# Fitting a minibinder to H/ACA ribonucleoprotein complex subunit 2

The target is H/ACA ribonucleoprotein complex subunit 2, from Pancrustacea.

Target sequence: MTEDTSIIDPNNKKVSYSTRIKYLNEIAKPLATKALTKKIYKLVKKAHKEKTYLRVGLKEVQRRVRRGETGLVIFAGDVSPIDIMSHMPGVCETKNLPYCYVPSREDLGSSMGVKRSAVMVLVRKHENYTDLYDECQSEIKALPYDF

Starting binder: SEAEEAIELHEQLQQRIKNEFERFKEANAGDDDAIDEEEEYYLIARRYLNRRFMRLLRKILAQ

Computed backbone of the complex, before any changes:
């Protein structure tokens, strides 16, 4: 039995998807749907439990991608797109890595069970979550990458 | 119009990434390797945003 997504703590107010998307930056596309966002948070939680299968943070993800690591790249959409991470979608396209945005860096951080925000993660494929990974990959690739 | 709004947003985004790169160069004067790496990132971002803008503009004008 899992308690990680079913109970609202009255002292920790959760912000809805529809509220979160009001704070998206100008280039937060493609954006995961509400349903896909929930799947991605589950995937990130599972990957966090597998040592070295979740890369976290701009510098670490960038370094790993440049060195040829593959996986699913997830961006937080409420981060300034003008700071140094605005090139990362371009890097993903060059390396043919599936990527998308989720609405909130705070929620992306919370999906790992930490209180700090996360602006970017790379999820590597692992045997313990292959079905969920493949489902997320397919849905990310199906997102409208056109404007 | 939609096209005018898209042009304005594109120009703002291009200026913002240029300003961030210029600030980076000032803060890291003398570190040529860091500046070269950051320039690579800036050029990738610039090219990516140009492609996105052109796709958006084509969609607007085809309506």
């Amino acid at each position: 039995m899992t308690e990680d997504t079913s109970i609202i703590d009255p002292n920790n107010k959760k912000v809805s998807y529809s509220t979160r998307i009001k704070y998206l930056n100008e280039i937060a596309k493609p954006l995961a749907t509400k349903a896909l966002t929930k799947k991605i948070y589950k995937l990130v939680k599972k990957a966090h439990k597998e040592k070295t299968y979740l890369r976290v943070g701009l510098k670490e993800v960038q370094r790993r991608v440049r060195r040829g690591e593959t996986g699913l790249v997830i961006f937080a959409g409420d981060v300034s797109p003008i700071d140094i991470m605005s090139h990362m979608p371009g890097v993903c396209e060059t390396k043919n890595l599936p990527y998308c945005y989720v609405p909130s860096r705070e929620d992306l951080g919370s999906s790992m069970g930490v209180k700090r925000s996360a602006v970017m993660v790379l999820v590597r494929k692992h045997e313990n979550y292959t079905d969920l990974y493949d489902e997320c990959q397919s849905e990310i690739k199906a997102l409208p990458y056109d404007f | 119009s939609e096209a005018e709004e898209a042009i304005e947003l594109h120009e703002q985004l291009q200026q913002r990434i240029k300003n961030e790169f210029e600030r980076f160069k000032e803060a890291n004067a003398g570190d040529d390797d860091a500046i070269d790496e950051e320039e690579e990132y800036y050029l990738i971002a610039r090219r990516y945003l140009n492609r996105r803008f052109m796709r958006l503009l084509r969609k607007i004008l085809a309506q």

Every structure and binding outcome here is a computed prediction, not a measurement.

## The binder's second helix

Do Tyr41→Ile and Arg52→Glu together hurt or help binding? In the starting design, our running best, binder Tyr41 hydrogen-bonds to target Gln62 and rests against His87. Binder Arg52 hydrogen-bonds to the backbone of target Ile27 and touches Lys29 and Phe147.

They are predicted to hurt, and the variant cannot be placed reliably on the target. Isoleucine lacks tyrosine's ring and hydroxyl, and glutamate cannot donate arginine's hydrogen bond, so either could be responsible.

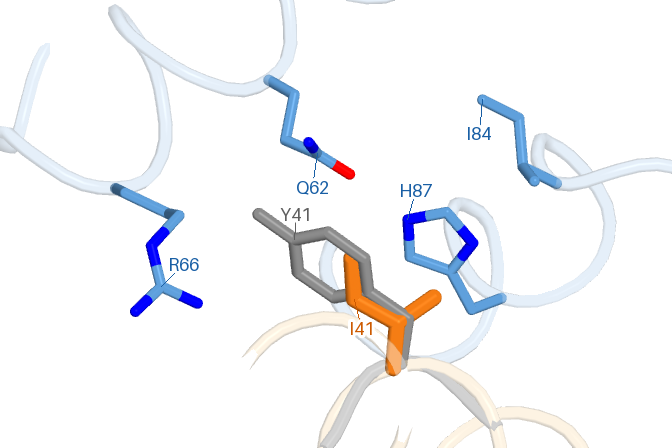
Tyr41→Ile laid onto the earlier pose, with the old side chain gray, the new one orange, and target Gln62, Arg66, Ile84 and His87 blue. The close-ups each come from a single predicted structure, whose polar contacts are dashed; the discussion ignores those that don't recur across predictions.

Does Arg52→Glu affect binding when paired with Glu40→Tyr instead? Binder Glu40 forms a salt bridge with target Arg66, while binder Arg52 holds the backbone of target Ile27.

It seems to: predicted binding weakens. No dependable arrangement emerges. Tyrosine has no negative charge to offer target Arg66, but Arg52→Glu is common to both variants so far and might explain both.

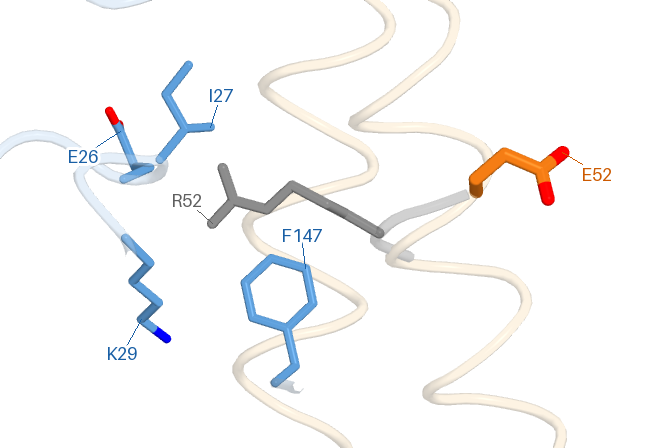
Arg52→Glu overlaid on the earlier pose, near target Glu26, Ile27, Lys29 and Phe147.

Which is predicted to bind more tightly, the running best or a variant with Glu40→Gln and Lys59→Arg? Binder Glu40 pairs with target Arg66, and binder Lys59 lies against target Asp146.

The prediction favors the running best, and the variant's placement is uncertain. Glutamine keeps glutamate's shape without its charge, making loss of the salt bridge a plausible cause, though the mutation at 59 may contribute.

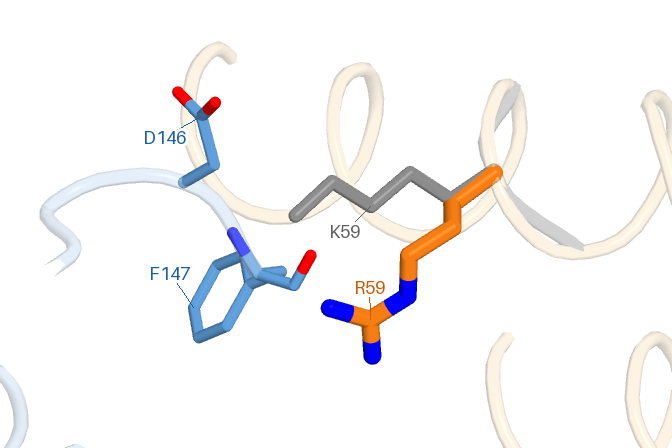
Lys59→Arg overlaid on the earlier pose, beside target Asp146 and Phe147.

Does Tyr48→Trp compromise recognition of the target? The binder's tyrosine lies across target Pro89, Gly90 and Glu93.

Yes, recognition is predicted to suffer, leaving no trustworthy contacts to inspect. Glycine lets a neighbouring ring come very close to a helix, and such a fit may not accommodate tryptophan's larger double ring.

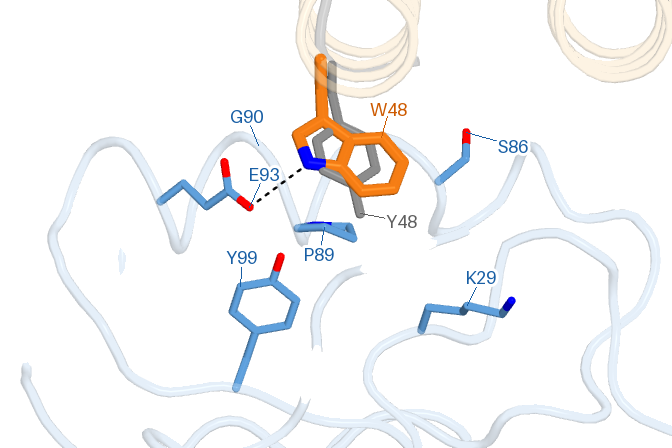
Tyr48→Trp with target Pro89, Gly90, Glu93 and Tyr99.

Does Arg55→Trp hurt or help? Binder Arg55 only grazes target Tyr145.

It hurts the modelled binding, and the binder finds no clear seat. So faint an original contact does not explain this, although a bulky, rigid ring may be awkward here.

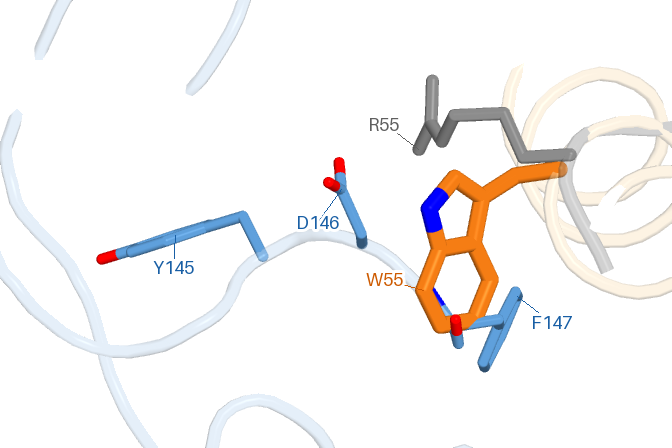
Arg55→Trp overlaid on the earlier pose, near target Tyr145, Asp146 and Phe147.

## The first helix and its neighbours

Do Arg16→Leu and Tyr48→Asn affect how the binder binds? Arg16, on its first helix, makes a salt bridge with target Glu26 and touches Ile82. Binder Tyr48 covers the target helix around Gly90.

They seem to: computed binding weakens, with no convincing docking. Asparagine is too small to cover what tyrosine does, but the pair also removes a charge, and this result cannot separate the two effects.

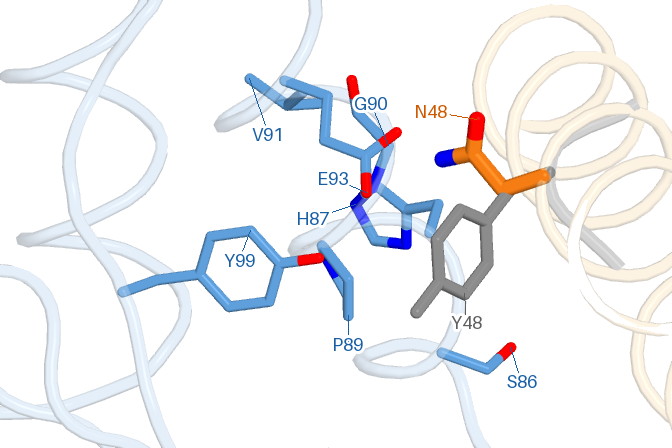
Tyr48→Asn overlaid on the earlier pose, facing target Pro89, Gly90, Glu93 and Tyr99.

Now take Arg16→Leu alone, replacing the binder arginine that meets target Glu26 and Ile82. Which is expected to bind more tightly, this variant or the running best?

Neither; the predictions look equivalent, so the starting design stays. Leucine touches both target residues without a salt bridge. Binder Tyr48 gains a hydrogen bond to target Tyr99, while binder Arg52 loses its bond to target Ile27. The bridge to target Glu26 appears dispensable, which points to Tyr48→Asn as the trouble in the previous pair.

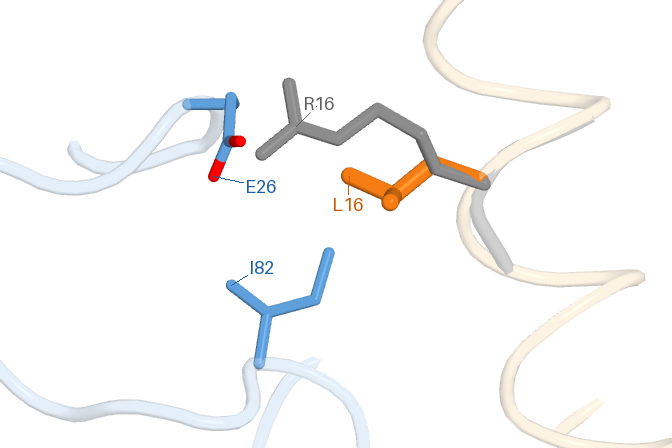
Arg16→Leu beside target Glu26 and Ile82, with the old binder laid onto the new pose.

Does Ile17→Thr compromise recognition? Binder Ile17 just brushes target Ser86.

Yes, predicted recognition is compromised, and the complex is poorly defined. The contacts offer little explanation. Perhaps isoleucine helps hold the binder's own helices together.

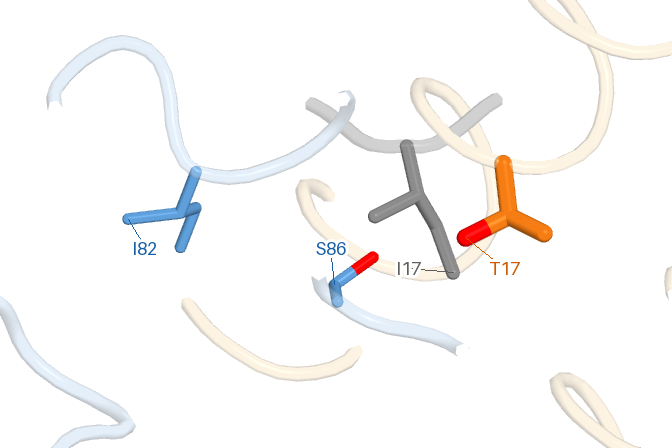
Ile17→Thr near target Ile82 and Ser86.

Does Leu13→Thr hurt or help? Binder Leu13 sits against Glu26 and Ile27 in a target loop.

It helps, according to the prediction, and this variant becomes the running best. Threonine only skims target Glu26, Ile27 and Ile82. Binder Tyr48 gains a hydrogen bond to target Tyr99 and binder Arg55 reaches target Asp146, while binder Arg16 leaves target Ile82. A smaller residue here may let the second helix settle more favorably.

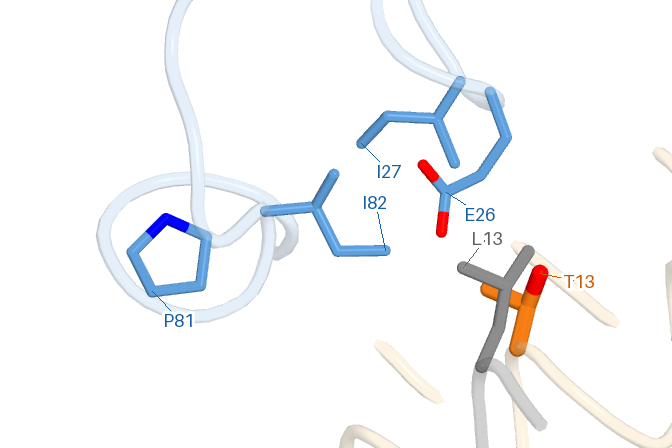
Leu13→Thr with target Glu26, Ile27, Pro81 and Ile82.

## The target's loops and tail

With Thr13 carried forward, do Arg16→Ile and Leu56→Phe affect binding? Binder Arg16 bridges to target Glu26, and binder Leu56 touches Phe147 at the target's tail.

They don't appear to in the prediction, and neither is kept. Binder Ile16 meets target Ile82, and binder Phe56, Leu9 and His10 all touch target Phe147. However, binder Arg55 and Lys59 lose contact with target Asp146, so gains and losses may cancel.

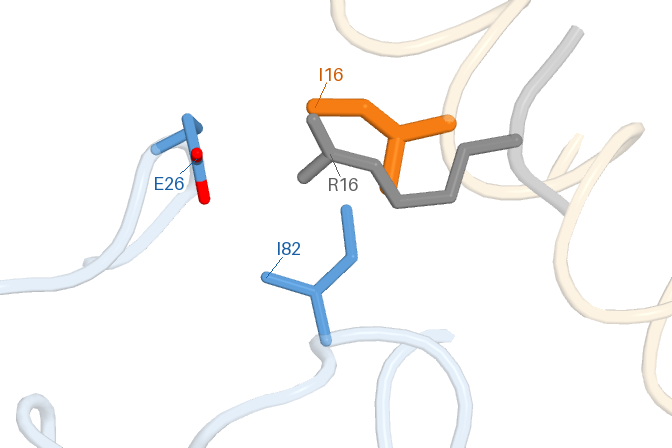
Arg16→Ile beside target Glu26 and Ile82.

Which has the tighter predicted binding, the running best or a variant with Glu20→His, Arg47→Gln, Leu49→Trp and Arg55→His? Binder Glu20 lies close to the similarly charged target Asp83, binder Arg47 has no lasting target contact, and binder Leu49 touches target Ile27. Binder Arg55 bridges to target Glu93, bonds to the Tyr145 backbone and touches Asp146.

The variant comes out ahead in the prediction, and all four mutations enter the running best. The binder shifts: its His20 meets target Asp83 and Ile84, its His55 rests on target Tyr145, and its Gln47 still has no regular partner. Binder Trp49 spans target Ile27 and Phe147 and hydrogen-bonds to the Ser86 backbone. Binder Arg16 also moves from target Glu26 to Asp83. Relieving repulsion at position 20 and filling space at 49 are both plausible benefits, but neither is isolated.

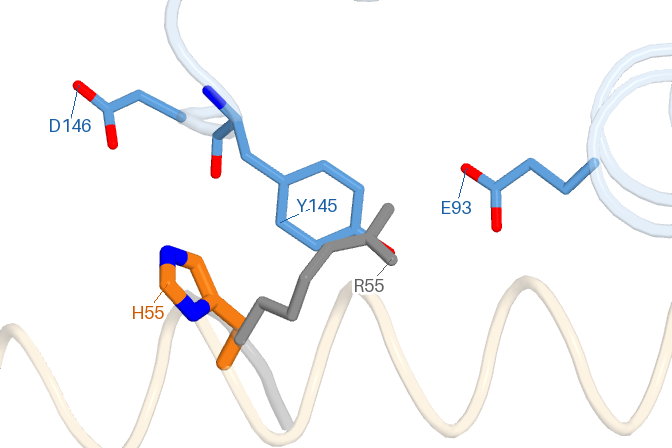
Arg55→His with target Glu93, Tyr145 and Asp146.

Do Glu40→Asp, Tyr48→Met, Arg52→Lys and Phe53→Ile compromise recognition? Binder Glu40 pairs with target Arg66, and binder Tyr48 covers target Pro89, Gly90 and Glu93 while bonding to Tyr99. Binder Arg52 now bonds to the backbones of target Lys29 and Asp146, and binder Phe53 touches target Phe147.

Yes, predicted recognition is badly compromised, and no reliable complex forms. Although the charges are preserved, aspartate is shorter, lysine has fewer ways to hydrogen-bond, and two rings disappear. Reach and shape probably matter, but the blame cannot be divided.

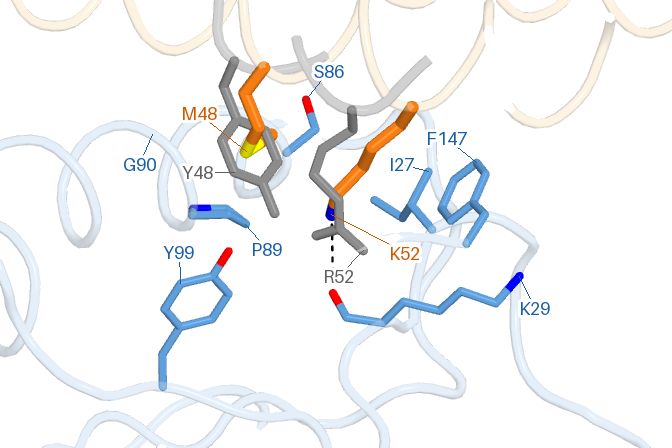
Tyr48→Met and Arg52→Lys among target Ile27, Lys29, Pro89, Gly90, Tyr99 and Phe147.

Does the reversal Trp49→Leu hurt or help? The binder's tryptophan touches target Ile27 and Phe147 and bonds to the Ser86 backbone.

It hurts predicted binding greatly. Leucine keeps only the contact with target Ile27, and binder Arg16 swings from target Asp83 back to Glu26. With the rest of this sequence unchanged, tryptophan may help hold the binder in its shifted position.

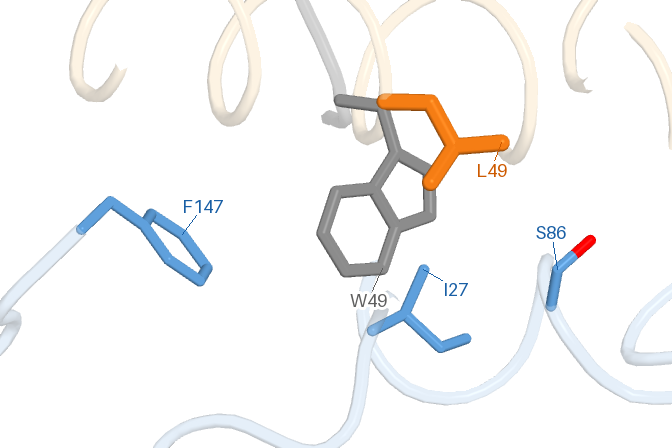
Trp49→Leu with target Ile27, Ser86 and Phe147.

Does Trp49→Leu affect binding when Arg16→Gln accompanies it? Binder Arg16 forms a salt bridge with target Asp83, while binder Trp49 reaches target Ile27, Ser86 and Phe147.

It seems to: modelled binding weakens, though the drop is less marked than with Trp49→Leu alone. Binder Gln16 makes only glancing contact with target Glu26, Ile82 and Asp83, and binder Leu49 again touches just target Ile27. Losing tryptophan probably accounts for the decline; the contacts do not clearly show why glutamine softens it.

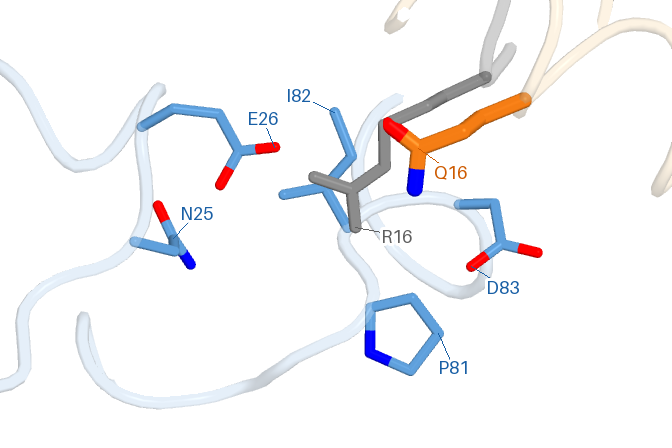
Arg16→Gln near target Glu26, Ile82 and Asp83.

Which is predicted to bind more tightly, the running best or a variant pairing Trp49→Leu with His20→Arg? Binder His20 lies against target Asp83 and Ile84, and binder Trp49 against target Ile27, Ser86 and Phe147.

The prediction favors the variant, and it becomes the running best. Binder Arg20 keeps histidine's partners, while binder Leu49 now nestles against target Ile82 and Ser86. Binder Ile17 reaches target Asp83, and binder Arg52 regains its bond to the target's Ile27 backbone. Since Trp49→Leu alone fares far worse, His20→Arg makes the difference. Its positive charge probably suits the target's acidic Asp83, even without a salt bridge of its own, and may seat the binder so that leucine suffices.

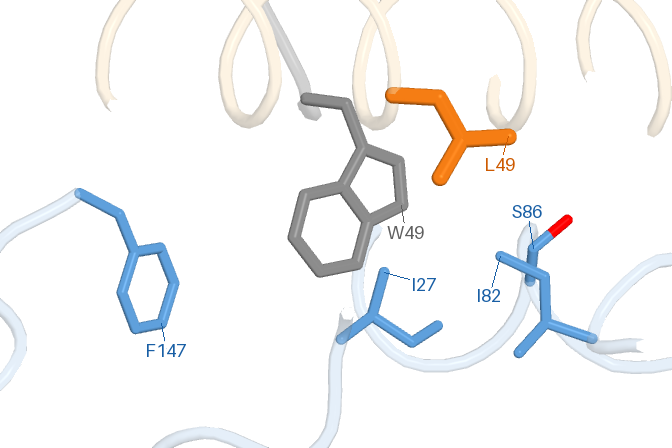
Trp49→Leu with target Ile27, Ile82, Ser86 and Phe147.

## The target helix around His87

Do Arg16→Lys and Ala45→Asn compromise recognition? Binder Arg16 bridges to target Asp83, and binder Ala45 sits against target His87.

Yes, severely in the prediction, with no credible placement. Asparagine may crowd a spot sized for alanine, or lysine may engage target Asp83 less well. Earlier tolerance at binder position 16 makes Ala45→Asn the likelier cause, but that tolerance belongs to a different pose.

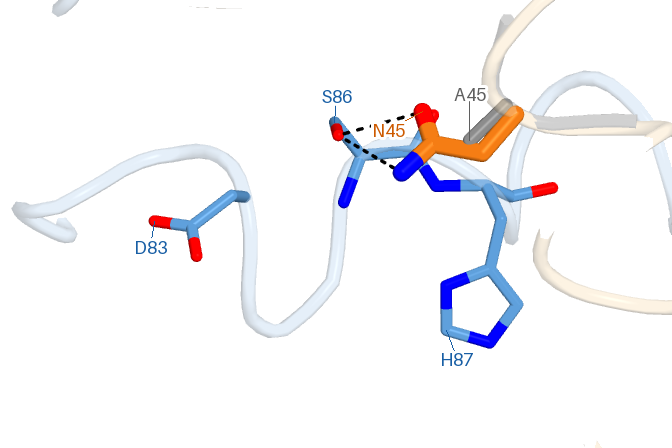
Ala45→Asn beside target Asp83, Ser86 and His87.

Do Ile44→Val and Tyr48→His hurt or help? Binder Ile44 covers target His87, Gly90 and Val91, and binder Tyr48 lies on target Pro89 and Glu93.

They are predicted to hurt a great deal, and the binder's position is unresolved. Both side chains shrink and histidine is more polar, so together they probably cover this largely nonpolar patch poorly.

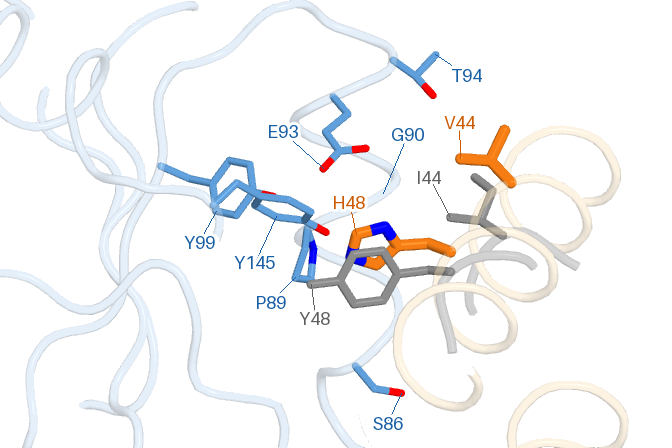
Ile44→Val and Tyr48→His near target Ser86, Pro89, Gly90, Glu93 and Tyr99.

## The whole interface

The best design overall is the variant that introduces His20→Arg with Trp49→Leu. It differs from the start by Leu13→Thr, Glu20→Arg, Arg47→Gln and Arg55→His, and it is predicted to bind far better, with a confidently modelled interface.

Its sequence: SEAEEAIELHEQTQQRIKNRFERFKEANAGDDDAIDEEEEYYLIARQYLNRRFMHLLRKILAQ

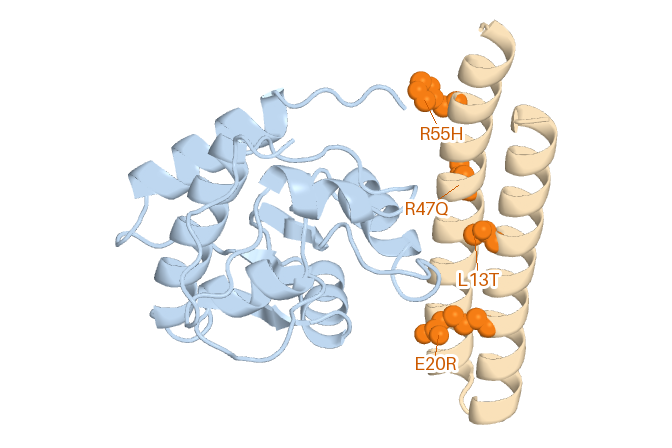
The final complex, with the target pale blue, the binder pale orange, and side chains that differ from the start as orange spheres.

So what does this target want? The predictions favor a close, largely nonpolar fit over its helix from Ser86 to Glu93, supplied by binder Tyr41, Ile44, Ala45, Tyr48 and Leu49. The case for tyrosine at 48 is strongest, since every variant replacing it fares worse. Position 49 depends on its company: tryptophan is favored alongside binder His20, while leucine serves alongside Arg20.

Around that core, the favored design matches charges. Binder Glu37 and Glu40 face target Arg66, binder Arg51 faces target Glu93, and binder Arg16 and Arg20 face target Asp83. Binder Arg52 donates hydrogen bonds to the backbone of target Glu26 and Ile27, and binder His55 meets the target's tail. Most of this rests on modelled contacts or combined mutations, so individual contributions are less sure.

On the binder's first helix, the predictions favor threonine over leucine at 13 but isoleucine over threonine at 17. They argue against tryptophan at binder positions 48 and 55 and, more tentatively, against an acid at 20, a smaller residue at 44, a larger one at 45, or replacing Glu40, Tyr41 or Arg52.